Nanobody changes at the surface of a Chryseobacterium alpha amylase C-terminal domain-containing protein

The starting design was a 126-residue nanobody (VHH) against an alpha amylase C-terminal domain-containing protein from Chryseobacterium, possibly just one domain of it. All structures and outcomes here were computed, not measured.

Target: MDYFDHPNCIAFVRTGDEKHPGCVVIMSNSEEGYKEIELGKEHADSVYIDFLKNRHEEIAADQNGNAVLRVNSGSVSVWVKKQTP

Starting nanobody: QVQLVESGGGLVQAGDSLRLSCAASGRSLSHLIVAWFRQAPGKEREFVAAIIPIFRSFYYADSVRGRFTISKDNAKNTVNLRMNSLKSEDTAIYYCAAREFNFNDEDLDEKRFDYWGQGTQVTVSS

Co-folded model of the target and the binder:
């Protein structure tokens, strides 16, 4: 699923499986941005982190599996589900 | 105005867990940025963790990441800090603080926080 209608910020969603965990890539070519992403109800309350560590917060999906994922100015973030310790 | 009262501090041994609570009165915490700071003897106050409303996002200092968990209970108007695997280095007075949420201003520097609790002591012995 691709989100191209936001100025200066786009997102790509990769659906995962048992062998290939999914992720959300968010890119900005100018200002700091964010996108509301529909991850799916199977991901409700799951916590996501930026694999590239360009952002340092953890983000929880809501009860419907929706999350607002973010990206730094002129940067990219790759949001992946945090593994439970 | 909002009044913040911390609780749950105490003396524990290394490896133990503690849960701190920050209870608010006068106003709902549901739309405020809430953070925990701590100050060890002889050191400057440092950021521990924060919860950002609306975005459902959580920030942690590197020294506590993976061990501490911040959460919010809107029904009780409290923010909690669960501290696992405590170390002697975690010994400090822990403060709850809150500030207004603004979309383009999520600065977590302590000087941006308008509301402060009195602090609760956490002491971790070996």
């Amino acid at each position: 699923m691709d989100y191209f209608d936001h100025p200066n910020c786009i997102a790509f969603v990769r659906t995962g499986d048992e062998k290939h965990p999914g992720c959300v890539v968010i890119m900005s070519n100018s200002e700091e941005g964010y996108k509301e992403i529909e991850l799916g109800k199977e991901h409700a309350d799951s916590v996501y982190i930026d694999f590239l560590k360009n952002r340092h917060e953890e983000i929880a999906a809501d009860q419907n599996g929706n999350a607002v994922l973010r990206v730094n100015s002129g940067s990219v973030s790759v949001w992946v589900k945090k593994q439970t310790p | 105005q909002v009044q913040l009262v911390e609780s749950g501090g105490g003396l524990v041994q290394a490896g133990d867990s503690l849960r701190l609570s920050c209870a608010a009165s006068g106003r709902s915490l549901s739309h405020l940025i809430v953070a925990w700071f701590r100050q060890a003897p002889g050191k400057e106050r440092e950021f521990v963790a924060a919860i950002i409303p609306i975005f459902r996002s959580f920030y942690y200092a590197d020294s506590v990441r993976g061990r501490f968990t911040i959460s919010k209970d809107n029904a009780k108007n409290t923010v909690n800090l669960r501290m696992n695997s405590l170390k002697s280095e975690d010994t400090a007075i822990y403060y709850c603080a809150a500030r207004e949420f603004n979309f383009n201003d999520e600065d977590l520097d302590e000087k941006r926080f308008d509301y402060w609790g009195q602090g609760t002591q956490v002491t971790v012995s070996s």

Numbering runs sequentially along each chain, with no antibody scheme. The nanobody laid CDR2 along a target strand, with backbone hydrogen bonds joining its R56 to target A60 and its F58 to target E58. Binder R56 also formed a salt bridge with target D45, and binder F55 rested on target V68 and R70. Binder S57 and Y59 lay against target E57.

From the framework, Y60 touched target E58 and R65 hydrogen-bonded to the backbone of target H56. In CDR3, F103 leaned on target Y34 and E106 paired with target R70. Each mutant was made from, and compared with, the best design up to that point, called the baseline.

1. F55→H in CDR2 decreased predicted affinity. The phenylalanine had covered target V68 and R70, and with histidine the model found no reliable way to dock the nanobody. A more polar ring probably suited the valine and the hydrocarbon stem of the arginine less well. The starting design remained the baseline.

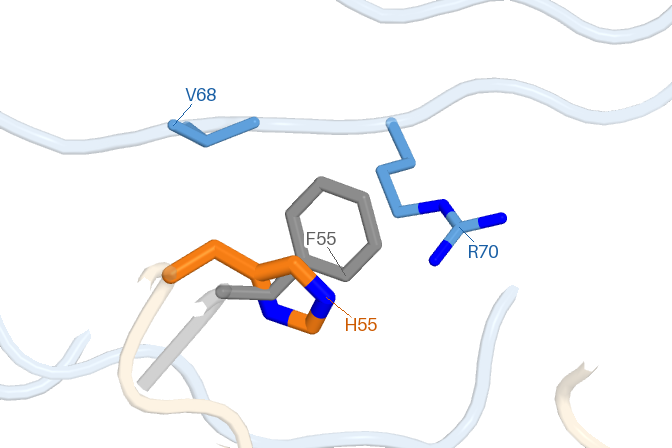
Binder F55→H beside target V68 and R70, with the old side chain in gray, the new one in orange and target residues in blue. Each close-up shows one of several predicted models, with close polar atoms joined by dashes; the text follows the consensus of the predictions, so the two can differ.

2. S57→A + E106→D, in CDR2 and CDR3 respectively, gave a predicted gain, and both were carried forward. Alanine lay against target E57 as serine had. The shorter aspartate kept the salt bridge to target R70 and added one to target R55, although it also came near the negative charge of target E57. Bridging the arginines may have outweighed that repulsion, but the effects of the two changes were not separated.

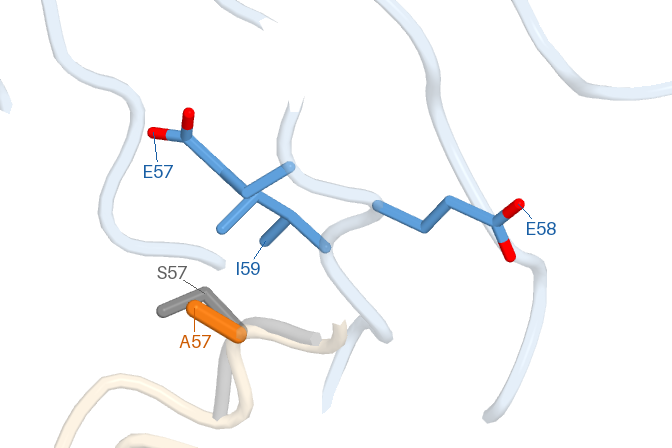
Binder S57→A with target E57, E58 and I59.

3. A57→S + F58→I in CDR2 made the nanobody far less likely to bind, by the model. The old residues had touched target E57 and E58, with F58 also supplying backbone pairing, whereas the mutant could not be placed with confidence. Serine had been tolerated in the starting design, which casts some suspicion on the branched isoleucine, though neither change was tested alone.

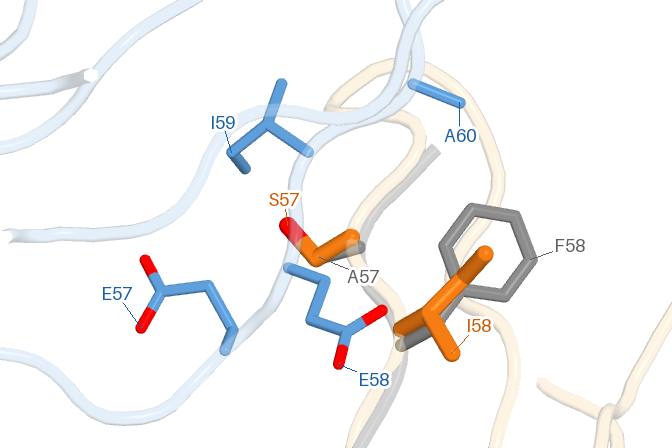
Binder A57→S + F58→I alongside target E57, E58, I59 and A60.

4. F58→M in CDR2 left predicted affinity about the same. Methionine preserved both the backbone hydrogen bond and the side-chain contact with target E58. A long, flexible, nonpolar residue apparently could do what the ring did in this baseline. With no advantage to the swap, F58 stayed.

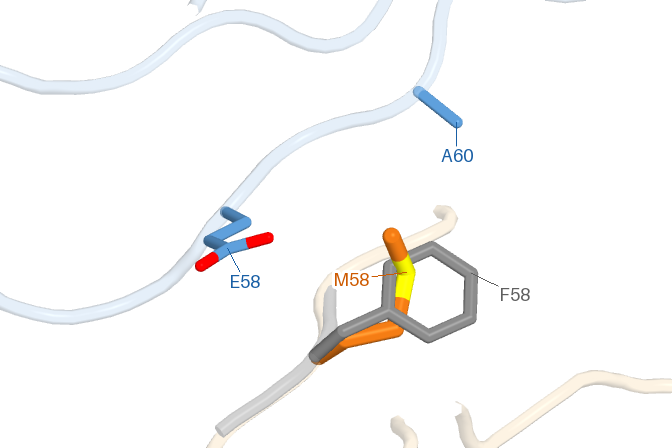
Binder F58→M near target E58 and A60.

5. F103→I in CDR3 improved the modelled interface and entered the baseline. Phenylalanine had pressed against target Y34 and R70. Isoleucine still met Y34, while its backbone now hydrogen-bonded to R70, and binder R56 picked up contact with target A61. The smaller hydrophobic side chain may have let the loop settle where its main chain could reach the arginine.

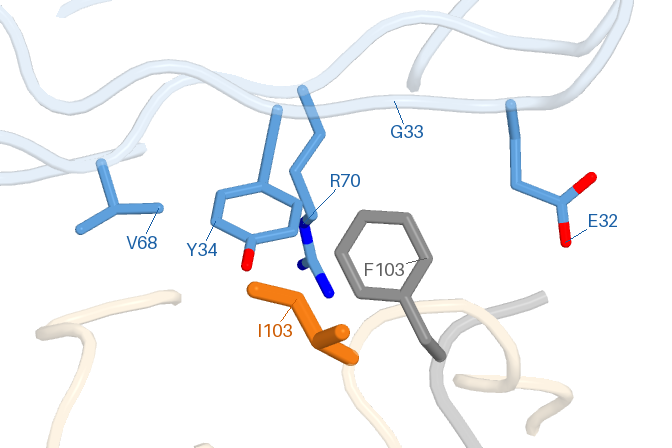
Binder F103→I among target E32, G33, Y34, V68 and R70.

6. N104→H in CDR3 made no appreciable difference to predicted binding. Asparagine had rested against target E32, and histidine rested against target Y34 instead. This looked like an even trade between neighbouring contacts, and the baseline kept N104.

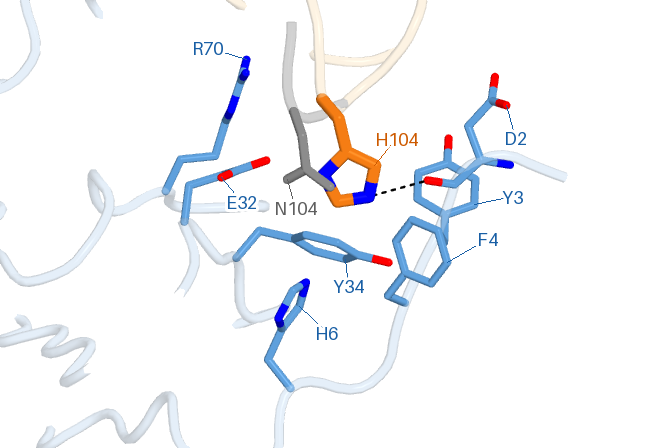
Binder N104→H with surrounding target residues, including E32, Y34 and R70.

7. F58→M, now on the baseline carrying I103, produced a predicted loss. Here the phenylalanine reached target A60 as well as E58. Methionine held the backbone bond and the contact with E58 but missed A60. That may explain the difference from mutant 4, where the ring had no A60 contact to give up: the same change can have a different cost in a different background.

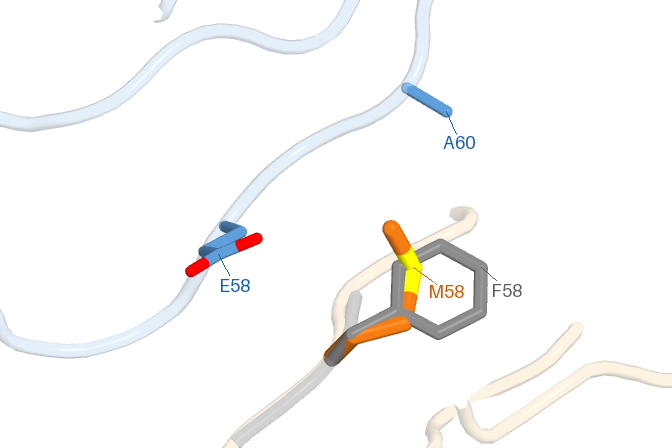
Binder F58→M shown against target E58 and A60.

8. F58→D sharply decreased predicted affinity. Where the ring had spanned target E58 and A60, the aspartate version had no dependable bound arrangement. The likely trouble was twofold, since the change removed a broad nonpolar surface and put a negative charge beside the target's glutamate.

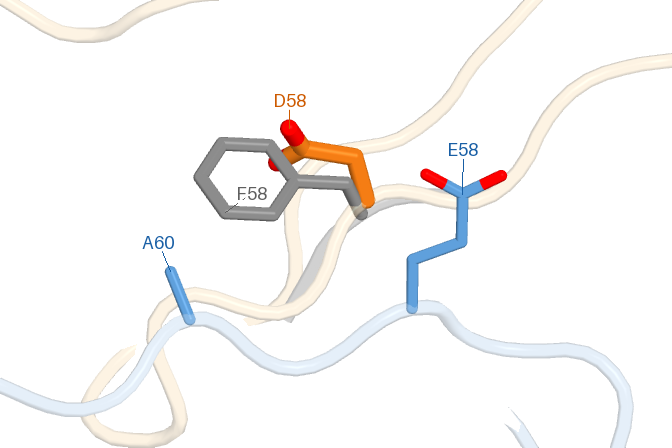
Binder F58→D, laid onto the earlier design's pose, with target E58 and A60.

9. I52→V + Y59→R, both in CDR2, brought a large predicted loss. Binder I52 had only grazed target R70, while Y59 lay on target E57. An arginine might seem a good partner for that glutamate, but the model did not settle on a complex. Repulsion from target R55 and R70 was one possibility and poorer support of the loop by valine another, and the pair did not distinguish them.

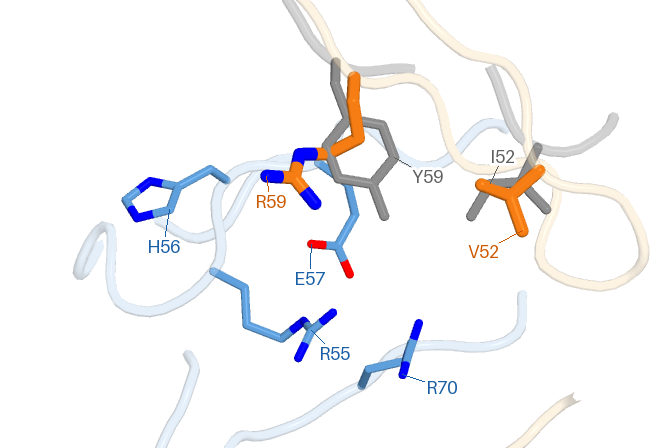
Binder I52→V + Y59→R near target R55, H56, E57 and R70.

10. With A57→Q in CDR2, the nanobody was much less likely to bind, by the model. Alanine had fitted against target E57, and glutamine left the docking unresolved. Binder position 57 lay between the residues that paired with the target's backbone, so a long side chain there may have crowded the pairing.

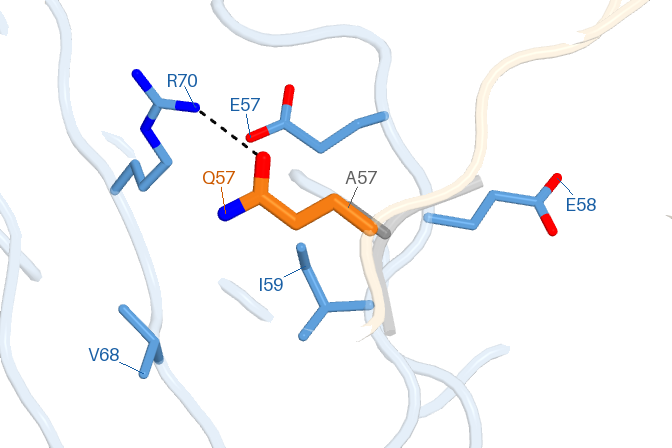
Binder A57→Q with target E57, E58, I59, V68 and R70.

11. With F58→N + N104→H, the modelled interface deteriorated. Asparagine retained the backbone bond to target E58 but lost the ring's packing against E58 and A60. Histidine hydrogen-bonded to target E32, which N104 had simply touched, and binder D106 no longer sat near the like charge of target E57. Because N104→H alone had been neutral on this baseline, the missing packing at position 58 was the likelier cause.

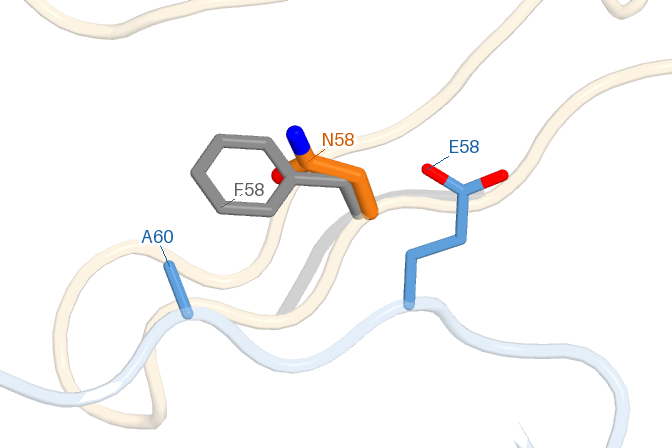
Binder F58→N next to target E58 and A60.

12. R56→H in CDR2 lowered predicted affinity. Histidine still touched target A60 and paired with its backbone. Gone were the salt bridge to target D45, the additional hydrogen bonds to the backbone of A60 and A61, and the packing against A61 and D62. Arginine's reach and its charged tip, rich in hydrogen-bond donors, seemed to suit this acidic corner in a way the short, mostly neutral ring could not.

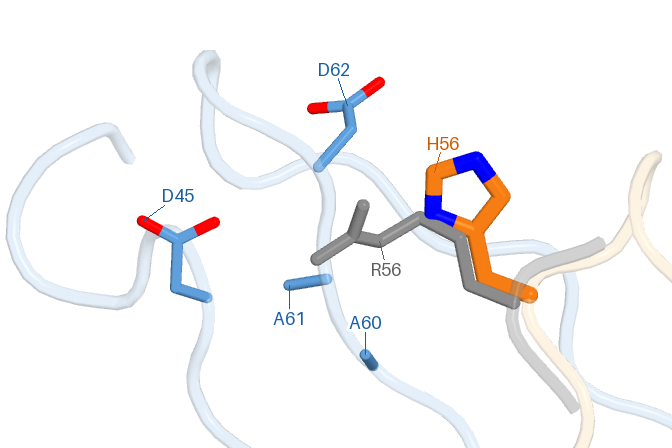
Binder R56→H among target D45, A60, A61 and D62.

13. I52→F in CDR2 caused a steep predicted loss. Isoleucine had scarcely reached target R70, yet with phenylalanine no trustworthy complex emerged. So faint a contact did not explain the result. Perhaps the bulkier ring disturbed the shape of the loop.

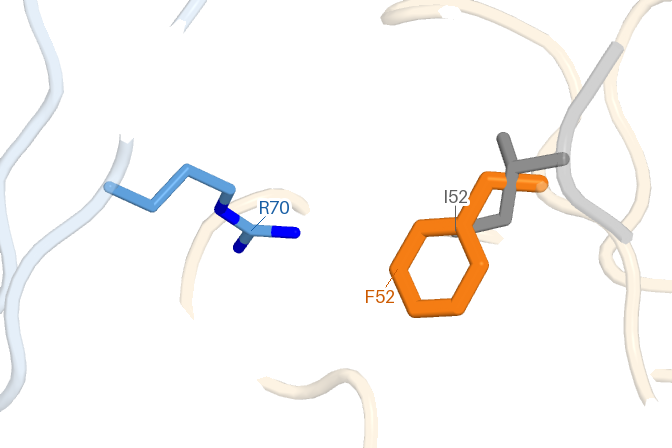
Binder I52→F with target R70.

14. F55→L in CDR2 increased predicted affinity and was carried forward. Leucine sat on target V68, as phenylalanine did in this baseline, and binder N104 lost its contact with target E32. No new interaction accounted for the gain. Leucine may simply have fitted the valine better while keeping the site nonpolar, unlike the earlier histidine.

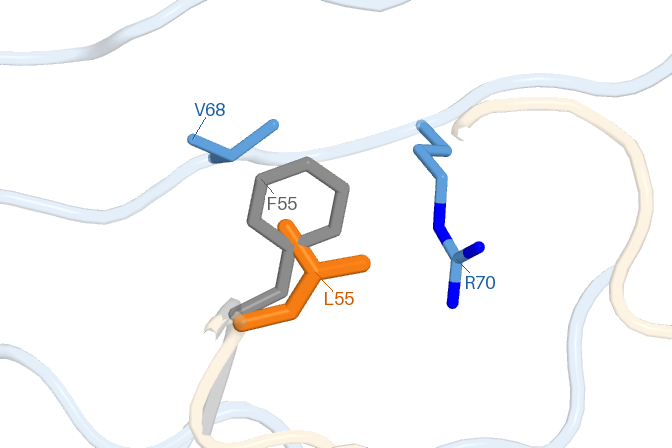
Binder F55→L beside target V68 and R70.

15. N102→D + D107→N in CDR3 made the nanobody more likely to bind, by the model, and this mutant became the baseline. Neither position had a consistent target contact before or after. Elsewhere, binder D106 came near the like charge of target E32, binder A57 left target E57, and binder Y59 lost a hydrogen bond to target R70. These shifts did not explain the gain. Relocating a negative charge may have altered the loop's preferred shape, but neither change could be credited alone.

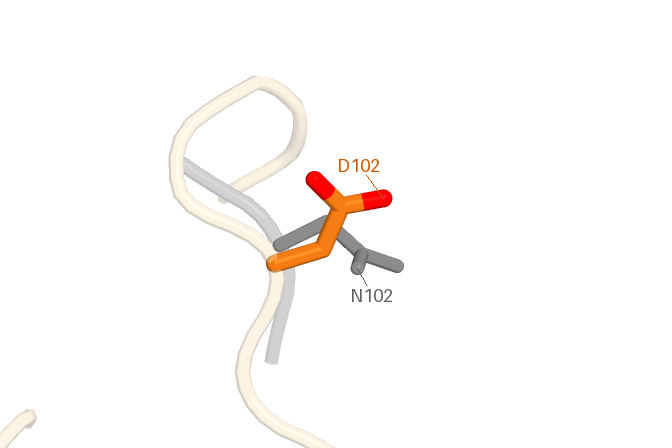
Binder N102→D, with no target residue close enough to be drawn.

16. L55→K greatly decreased predicted affinity. The nonpolar contact with target V68 gave way to a positive charge close to target R70. Binder I103 also lost its packing on target Y34 and its backbone bond to R70, suggesting that the disturbance spread to CDR3. Binder F58 regained target A60 and binder D106 moved clear of target E32, but these did not compensate.

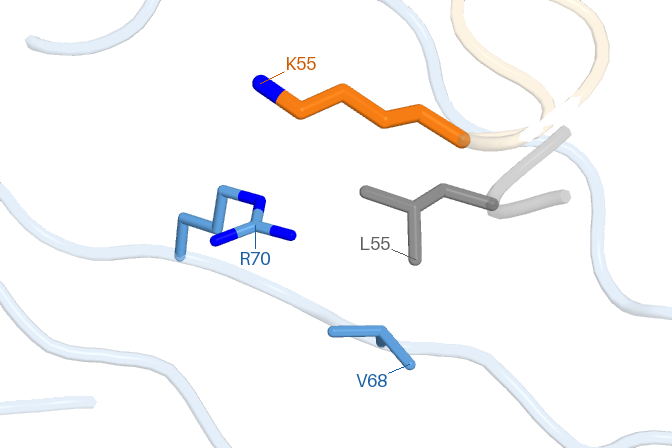
Binder L55→K near target V68 and R70.

17. With L55→R, the modelled interface deteriorated badly. The new arginine left target V68, lay against target R70 and formed a salt bridge with target E57, but this put it near the positive charges of the target's own R55 and R70. Binder I103 came off target Y34, and binder D106 lost its bridge to R70 along with its proximity to target E32. The new ion pair evidently did not repay the repulsion and lost contacts.

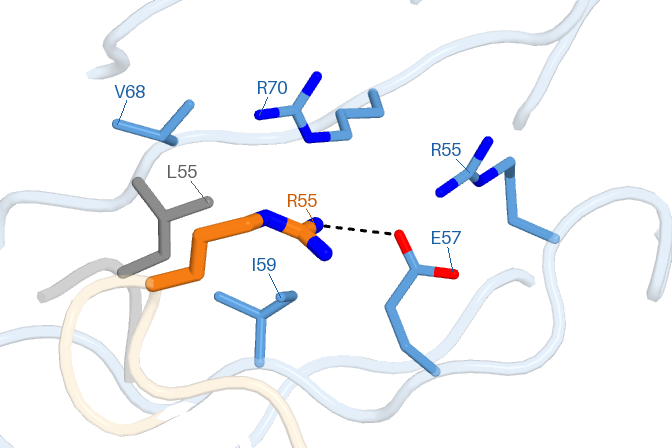
Binder L55→R among target R55, E57, I59, V68 and R70.

18. A57→Q, on the baseline now carrying L55, D102 and N107, gave a large predicted loss. Alanine had only brushed target E58 and I59. Glutamine packed against I59 and hydrogen-bonded to target R70 and the backbone of target V68, so the contacts alone did not account for the outcome. As in mutant 10, fitting a long polar side chain into a tight space may have cost more than it returned.

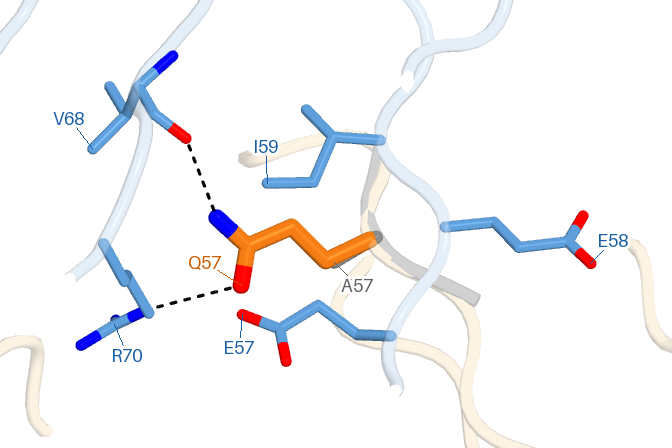
Binder A57→Q shown against target E57, E58, I59, V68 and R70.

19. L55→S left the nanobody far less likely to bind, by the model. Serine still touched target V68. Binder A57 regained target E57, binder Y59 hydrogen-bonded to target R55, and binder D106 moved away from target E32, none of which looked harmful. The probable cost was that a small hydroxyl-bearing residue buried much less of the valine than leucine did.

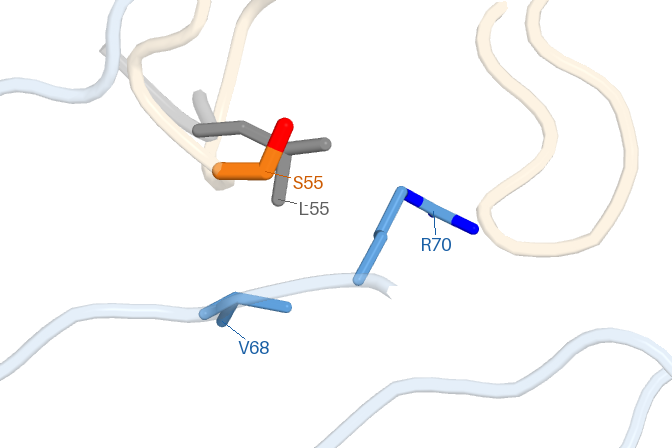
Binder L55→S next to target V68 and R70.

The best design overall was mutant 15, carrying F55→L + S57→A + N102→D + F103→I + E106→D + D107→N. Its predicted affinity was far above that of the start, and its interface was modelled with confidence.

Final nanobody: QVQLVESGGGLVQAGDSLRLSCAASGRSLSHLIVAWFRQAPGKEREFVAAIIPILRAFYYADSVRGRFTISKDNAKNTVNLRMNSLKSEDTAIYYCAAREFDINDDNLDEKRFDYWGQGTQVTVSS

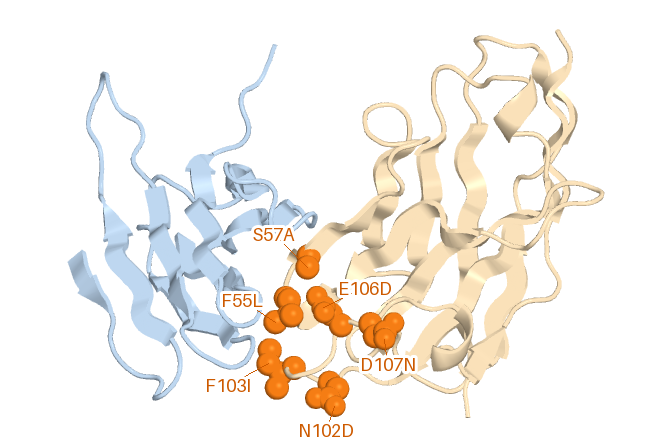
The whole final complex, with the target in pale blue, the binder in pale orange and side chains that differ from the start as orange spheres.

The predictions favored a binder whose CDR2 paired backbone to backbone with target E58 and A60. Along that stretch they preferred a hydrophobic residue at binder position 55, leucine being the best tried, to cover target V68, and arginine at 56 to reach target D45 and the nearby backbone. They also favored a small residue at 57 and a large nonpolar one at 58, most dependably phenylalanine. Binder Y59, Y60 and R65 supported the strand around target H56 to E58, though none was changed on its own.

In CDR3, the favored combination was isoleucine at 103, lying on target Y34 with its backbone bonded to R70, and aspartate at 106, bridging target R55 and R70. Binder D102 and N107 helped as a pair, for reasons that stayed unclear. The predictions argued against polar or positive residues at binder position 55, histidine at 56, glutamine at 57, short polar or acidic residues at 58 and a bulky ring at 52. Extra hydrogen bonds or salt bridges did not rescue a side chain whose size or charge appeared ill suited to its site.